Client: The site on the putative N-acetyltransferase YjcF mixes aliphatic and aromatic side chains with acids and lysines. How does a 66-residue minibinder cover the greasy parts while accommodating the charges?

Target sequence: MKVVVAVNKKEIIDNFLVRGKVFVIGQEIDYEIEFDGLDNDCTLFTAYIDEIPVGAARLYKNKVGRVATLVKYRKQGVASELMSFIEEHAKEIGLTELILNAQLYVKDFYEHLGYIPVGDIFQEAEIDHIKMKKEL

Starting binder: NFVLYADALLDILYELYKEKGSSKEEIREIIDKMVEADVERAGPENFTDEEIEKIKEERRKKYGLN

Computed backbone of the complex, before any changes:
Amino acid sequence: MKVVVAVNKKEIIDNFLVRGKVFVIGQEIDYEIEFDGLDNDCTLFTAYIDEIPVGAARLYKNKVGRVATLVKYRKQGVASELMSFIEEHAKEIGLTELILNAQLYVKDFYEHLGYIPVGDIFQEAEIDHIKMKKEL
Amino acid sequence: NFVLYADALLDILYELYKEKGSSKEEIREIIDKMVEADVERAGPENFTDEEIEKIKEERRKKYGLN
């Protein structure tokens, strides 16, 4: 498995393809909600297995979001490898903390990675979320 | 840059909706809405209606959706 910062056209297309498949098609999220115009200001991360794009995430300042794994590649450590790579990248650029808004059903996954819930449950796109943070 | 991301997104959504079995008319409407969203982000006062329609026509032509 390989995770990269997406810097060329192929890597960026692969990032958007994984997110489009998971969120827009798979979860029926409106494309303008998923692709909100902030990607130009983000660092994008794309994960590959055997040259196949299987995972994606983005980092906006210190906020991790858009964490996605293709359904047929789930439970193979893709999201864990994405988060590990992002955390190392964040340390390299001088960040001391990462935050994210986890959908409530994946809260335990992020807790296992050392994220701590902060604040109350809230709705975003009609899905329950909880803000979480990790000191680096 | 922004232009690179916009082109990449158009290519991806066209293929995804085509694979889903969306009609040409449905895909054309999605592309038109993407143009409107891009114009809104860039400042709609910076575009004439004619310029917006030209952008829509060029994007439709790219995917054979005229």

Consultant: The starting design lays helix 1 along hydrophobic target residues, including I12, F16 and F35, while helix 2 meets the target's Y31 and G37. All structures and binding outcomes here come from computation, and none is measured.

Client: Mutations always refer to the binder. What does the first trial, Y17R, do?

Consultant: It is expected to reduce affinity. The helix 1 tyrosine only grazes the target's V24, I25 and Y31, and with arginine no reliable pose emerges. A charge probably suits that nonpolar patch poorly. The starting design remains the current lead.

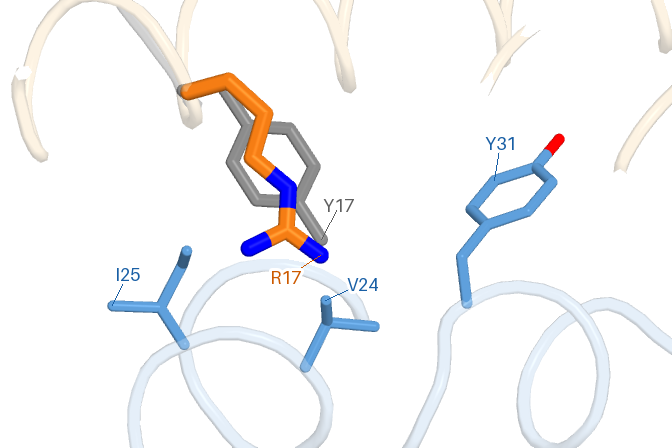
Y17R beside target V24, I25 and Y31, with the old side chain gray, the new one orange and target residues blue. Throughout, dashed lines are the polar contacts of just the one model drawn; the text counts only contacts that most of the models share.

Client: And F2K, at the beginning of helix 1?

Consultant: Predicted affinity is essentially unchanged, so it is not kept. Phenylalanine rests against the target's N40 and makes a backbone hydrogen bond to it. Lysine keeps only the packing, and binder R41 loses target G37. The ring seems dispensable here.

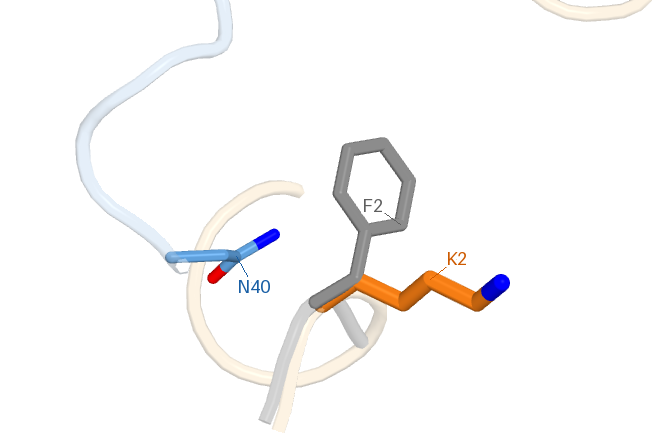
F2K with target N40.

Client: What about D32E/K33R, in helix 2?

Consultant: The pair is expected to enhance affinity and joins the current lead. Binder position 32 has no steady target contact with either acid. At 33, lysine lies against the target's Y31, whereas arginine forms a salt bridge with the target's E32. That charge pairing is a plausible cause, although this trial cannot separate the two mutations.

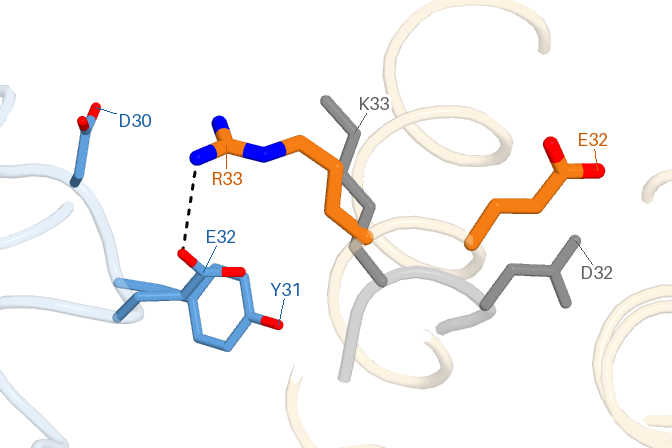
D32E/K33R near target D30, Y31 and E32.

Client: Suppose we take away the tyrosine's hydroxyl with Y17F.

Consultant: Affinity is expected to stay about level, and the current lead stands. Tyrosine touches the target's V24 and I25 in this design, while phenylalanine touches V24 and Y31. The hydroxyl appears to add little.

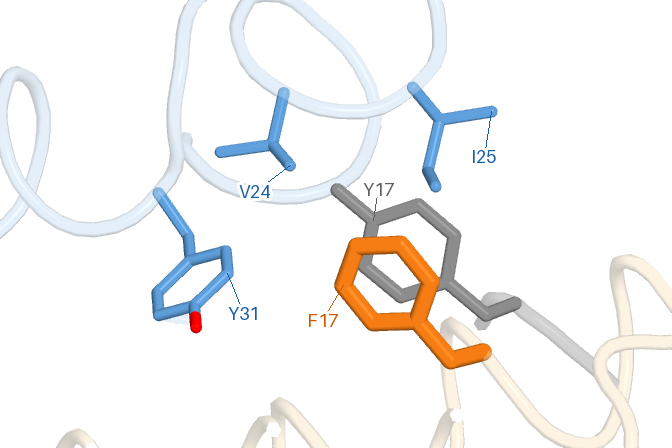
Y17F with target V24, I25 and Y31.

Client: How does L10F, also in helix 1, fare?

Consultant: This mutation is expected to enhance affinity, so it is carried forward. Neither side chain touches the target consistently, though binder M34 gains contact with the target's E32. The larger ring might adjust packing within the binder, but the contacts offer no direct explanation.

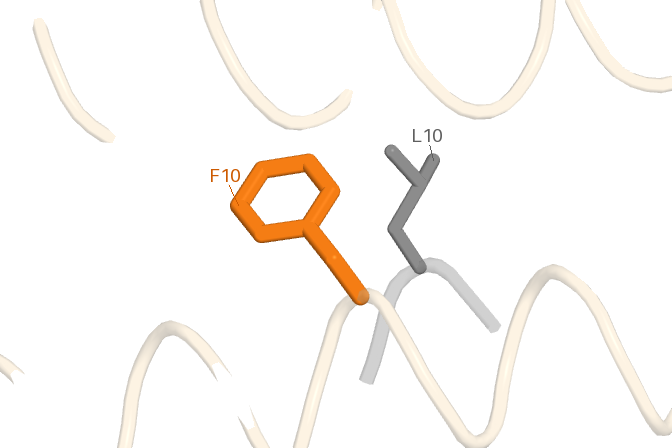
L10F, with no target residue near enough to be drawn.

Client: Next is F2Q/L16S, both in helix 1.

Consultant: Together they are expected to reduce affinity sharply, and both are dropped. Glutamine hydrogen-bonds to the target's N40, which phenylalanine only brushes in the current lead. Leucine lies against target L17, G20 and K21, but serine meets I25 instead. The binder shifts, gaining contacts with target Y31 and I25 while its L4 loses target I12 and its Y5 loses D39 and N40. I suspect the lost leucine, though two things change at once.

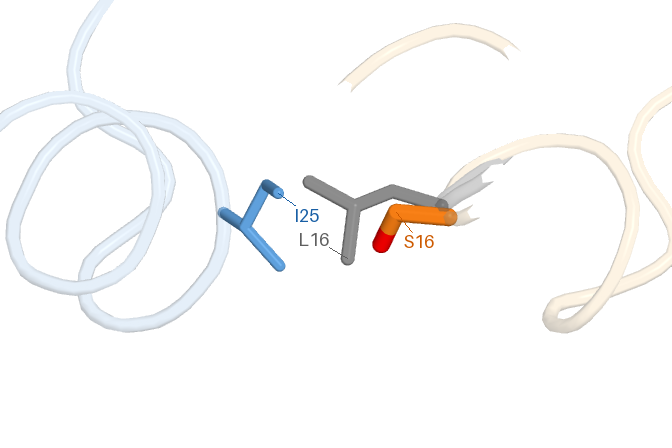
L16S near target I25, with the earlier binder overlaid on the variant's pose.

Client: What happens with L16Q alone?

Consultant: A large reduction in affinity is expected, so leucine stays. Its contacts with target L17, G20 and K21 give way to a complex with no dependable pose. Glycine has no side chain and leaves room on a helix for a partner's hydrocarbon. A polar amide there probably pays to shed water and gets little back.

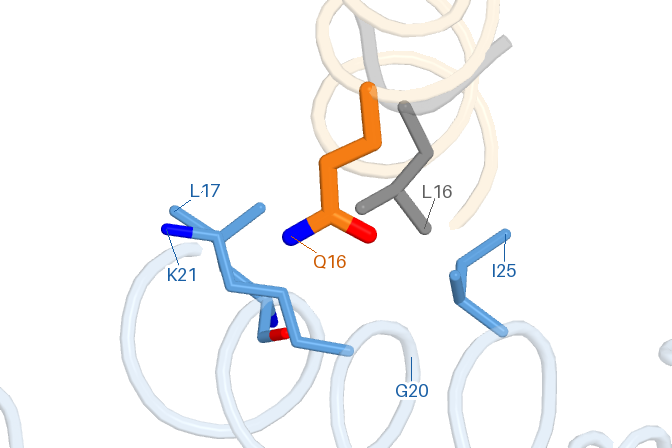
L16Q overlaid on the earlier design's pose, with target L17, G20, K21 and I25.

Client: And the combination Y17F/D38N?

Consultant: It is expected to enhance affinity, and both mutations enter the current lead. Tyrosine now contacts only target I25, whereas phenylalanine reaches V24, I25 and Y31. Position 38, in helix 2, has no steady contact before or after, but removing its charge could help near an acidic stretch of the target. Y17F alone was neutral before L10F arrived, so the credit cannot be assigned.

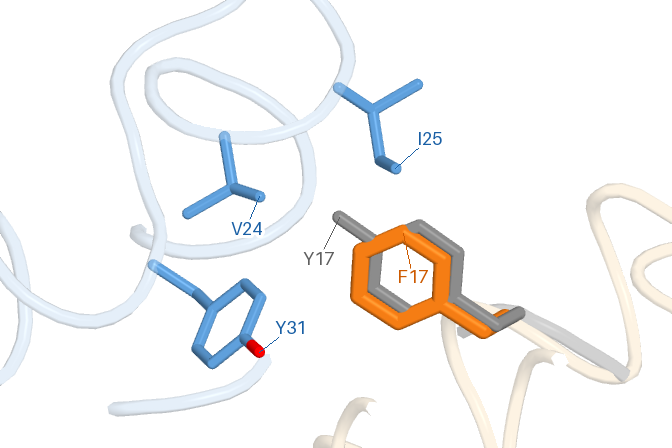
Y17F, from Y17F/D38N, with target V24, I25 and Y31.

Client: Does E29N, in helix 2, make a difference?

Consultant: No real change in affinity is expected, and it is left out. Both side chains only skim the target's Y31, which suggests a peripheral position. Binder I30 loses a backbone hydrogen bond to that tyrosine at no apparent cost.

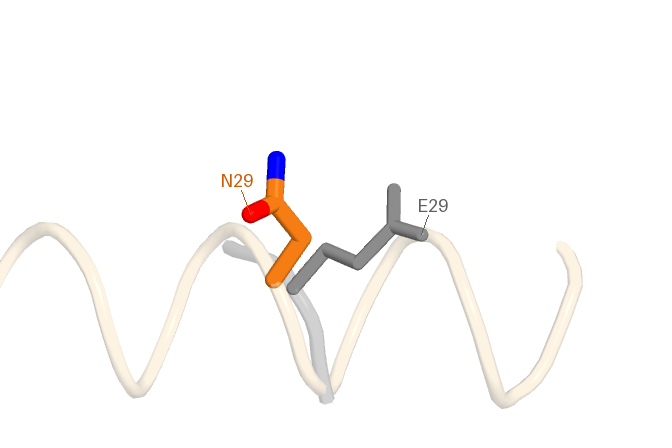
E29N, with no target residue within drawing range.

Client: What comes of F2K/L16F?

Consultant: Expect affinity to be greatly reduced, so neither is adopted. Lysine has less contact with target N40 than the ring had, and phenylalanine at 16 trades target L17, G20 and K21 for I25. Binder I12 also loses target I13, binder F17 loses V24, and the I30 hydrogen bond goes. Since F2K was neutral earlier, suspicion falls on position 16.

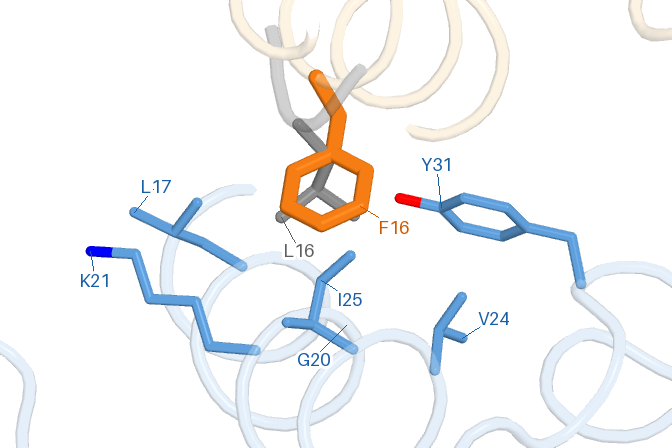
L16F, from F2K/L16F, among target L17, G20, K21, V24, I25 and Y31.

Client: Say we trim an arginine with R33A.

Consultant: That is expected to reduce affinity, and the current lead holds. The salt bridge to target E32 disappears, leaving alanine in only faint contact with it and Y31. Binder I30 loses its hydrogen bond, while R41 gains target G37. The result supports a role for the charge pair.

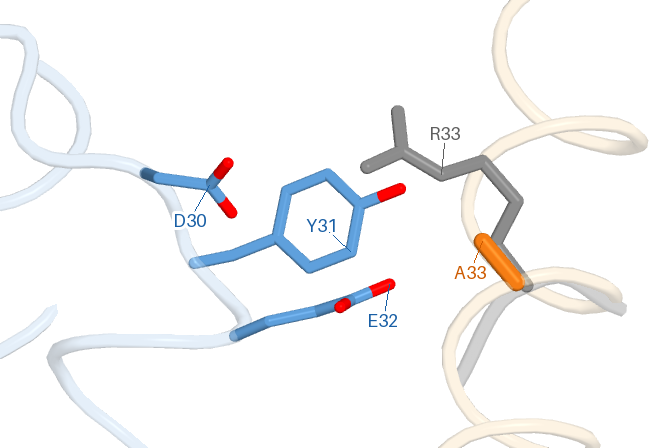
R33A near target D30, Y31 and E32.

Client: And a larger replacement, R33Y?

Consultant: Tyrosine, too, is expected to reduce affinity and is set aside. It packs against target Y31 and E32, with the same changes at binder I30 and R41. Covering that surface apparently cannot replace the salt bridge.

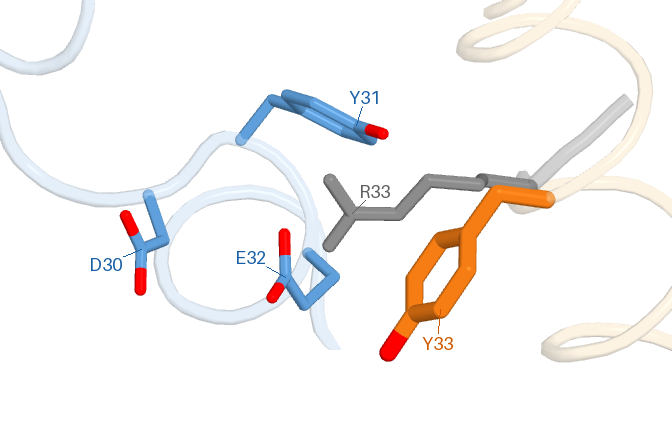
R33Y near target D30, Y31 and E32.

Client: What about R41N, further along helix 2?

Consultant: Affinity is expected to be reduced steeply, so arginine is retained. In the current lead it hydrogen-bonds to the backbone of target E32, F35 and D36 and lies against D36. Asparagine merely brushes D36 and G37. Arginine's long side chain ends in several hydrogen-bond donors suited to backbone carbonyls, and a short amide probably cannot reach them.

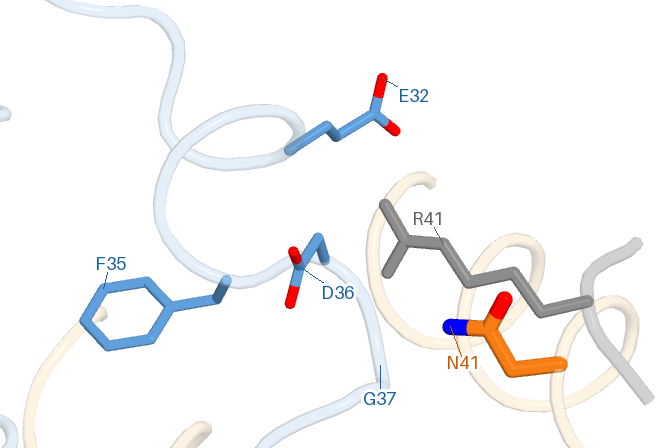
R41N with target E32, F35, D36 and G37.

Client: How does L16F behave by itself?

Consultant: It is expected to reduce affinity severely and is not kept. Where leucine sits against target L17, G20 and K21, phenylalanine yields no trustworthy pose. This mutation could therefore account for the F2K/L16F result. Being hydrophobic seems insufficient here, perhaps because a broad, rigid ring does not fit.

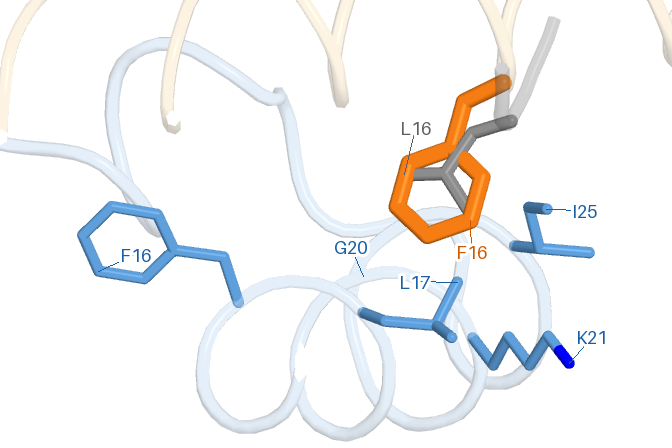
L16F with target F16, L17, G20, K21 and I25.

Client: Now F17M?

Consultant: The expectation is much reduced affinity, so phenylalanine remains. Of the ring's target partners, V24, I25 and Y31, methionine keeps only Y31. Along helix 1, binder A8, L9 and I12 lose target I13, F16 and F35 respectively, although R41 gains G37. Taken with Y17R, this suggests that an aromatic ring helps seat the helix.

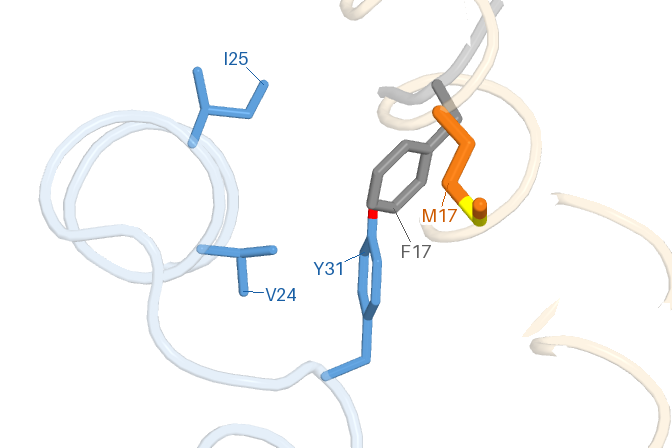
F17M with target V24, I25 and Y31.

Client: What does L16N give?

Consultant: Asparagine is expected to reduce affinity drastically and is discarded. It exchanges target L17, G20 and K21 for I25, and the binder moves. Binder F2 lands on target F16, Y31 and F35, while L4 loses K9 and I12, and Y5 loses D39. Asparagine is close to leucine in size, so this position appears to need nonpolar character as well as shape.

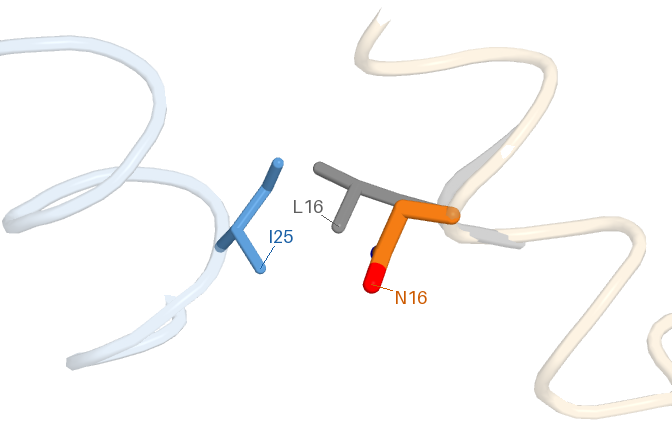
L16N near target I25, with the earlier binder superimposed on the variant's pose.

Client: And F2N/R33F?

Consultant: This pair is expected to reduce affinity substantially, leaving the current lead in place. Asparagine replaces packing against target N40 with a hydrogen bond. Phenylalanine at 33 lies on target Y31 and E32 without the salt bridge, and again binder I30 loses its hydrogen bond as R41 gains G37. The missing charge probably contributes, but neither mutation is tested alone.

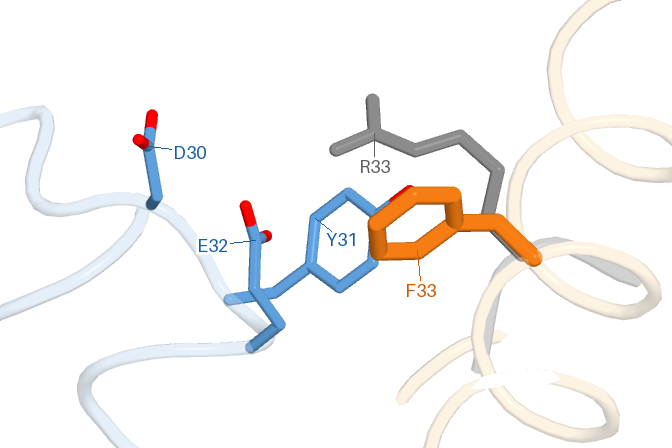
R33F, from F2N/R33F, near target D30, Y31 and E32.

Client: What about I12A, in the middle of helix 1?

Consultant: It is expected to enhance affinity and becomes part of the current lead. Isoleucine contacts target I13, F16, L17 and F35, while alanine keeps F16 and L17. The neighbours rearrange: binder A8 moves from target I13 to I12, D11 gains I13, and L13 gains F35, though L16 loses L17 and F17 loses V24. Alanine favors helices, and its small size may let this one settle more comfortably.

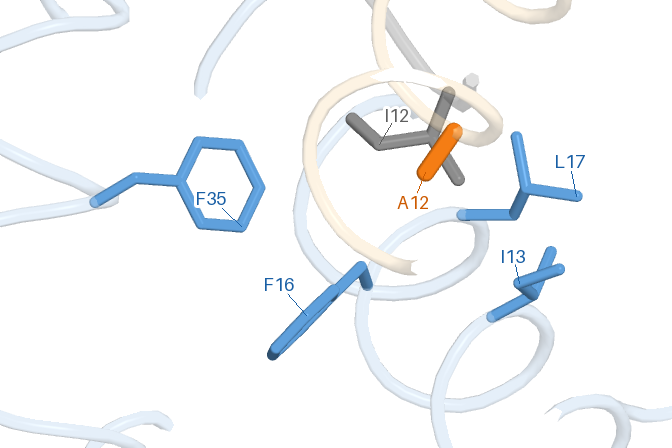
I12A with target I13, F16, L17 and F35.

Client: Which design is best overall?

Consultant: That last one, combining L10F/I12A/Y17F/D32E/K33R/D38N. It is expected to have greatly enhanced affinity over the start, and its interface is predicted with confidence.

Final binder: NFVLYADALFDALYELFKEKGSSKEEIREIIERMVEANVERAGPENFTDEEIEKIKEERRKKYGLN

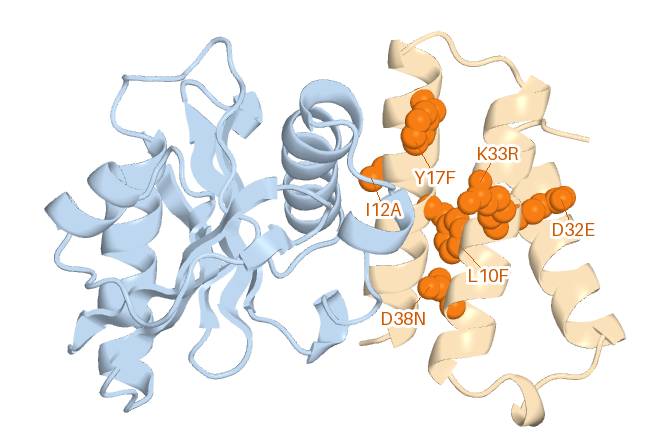
The whole final complex, with the target pale blue, the binder pale orange and side chains that differ from the start as orange spheres.

Client: So what does this target want from a binder?

Consultant: The predictions favor a helix with a closely fitted nonpolar face: leucine at binder 16 against target G20, K21, V24 and I25, an aromatic ring at 17, and a small alanine at 12 over target F16 and L17. Binder L4, Y5, A8, L9 and L13 extend that face, and D11 and E19 pair with target K9 and K21, though none of these is varied. On helix 2, they favor arginine at 33 for the target's E32 and at 41 for the backbone around target D36.

Binder positions 2 and 29 look more tolerant, and phenylalanine is preferred at 10 for unclear reasons. The changes to avoid, by these predictions, are polar or aromatic residues at 16, arginine or methionine at 17, an uncharged residue at 33 and a short amide at 41.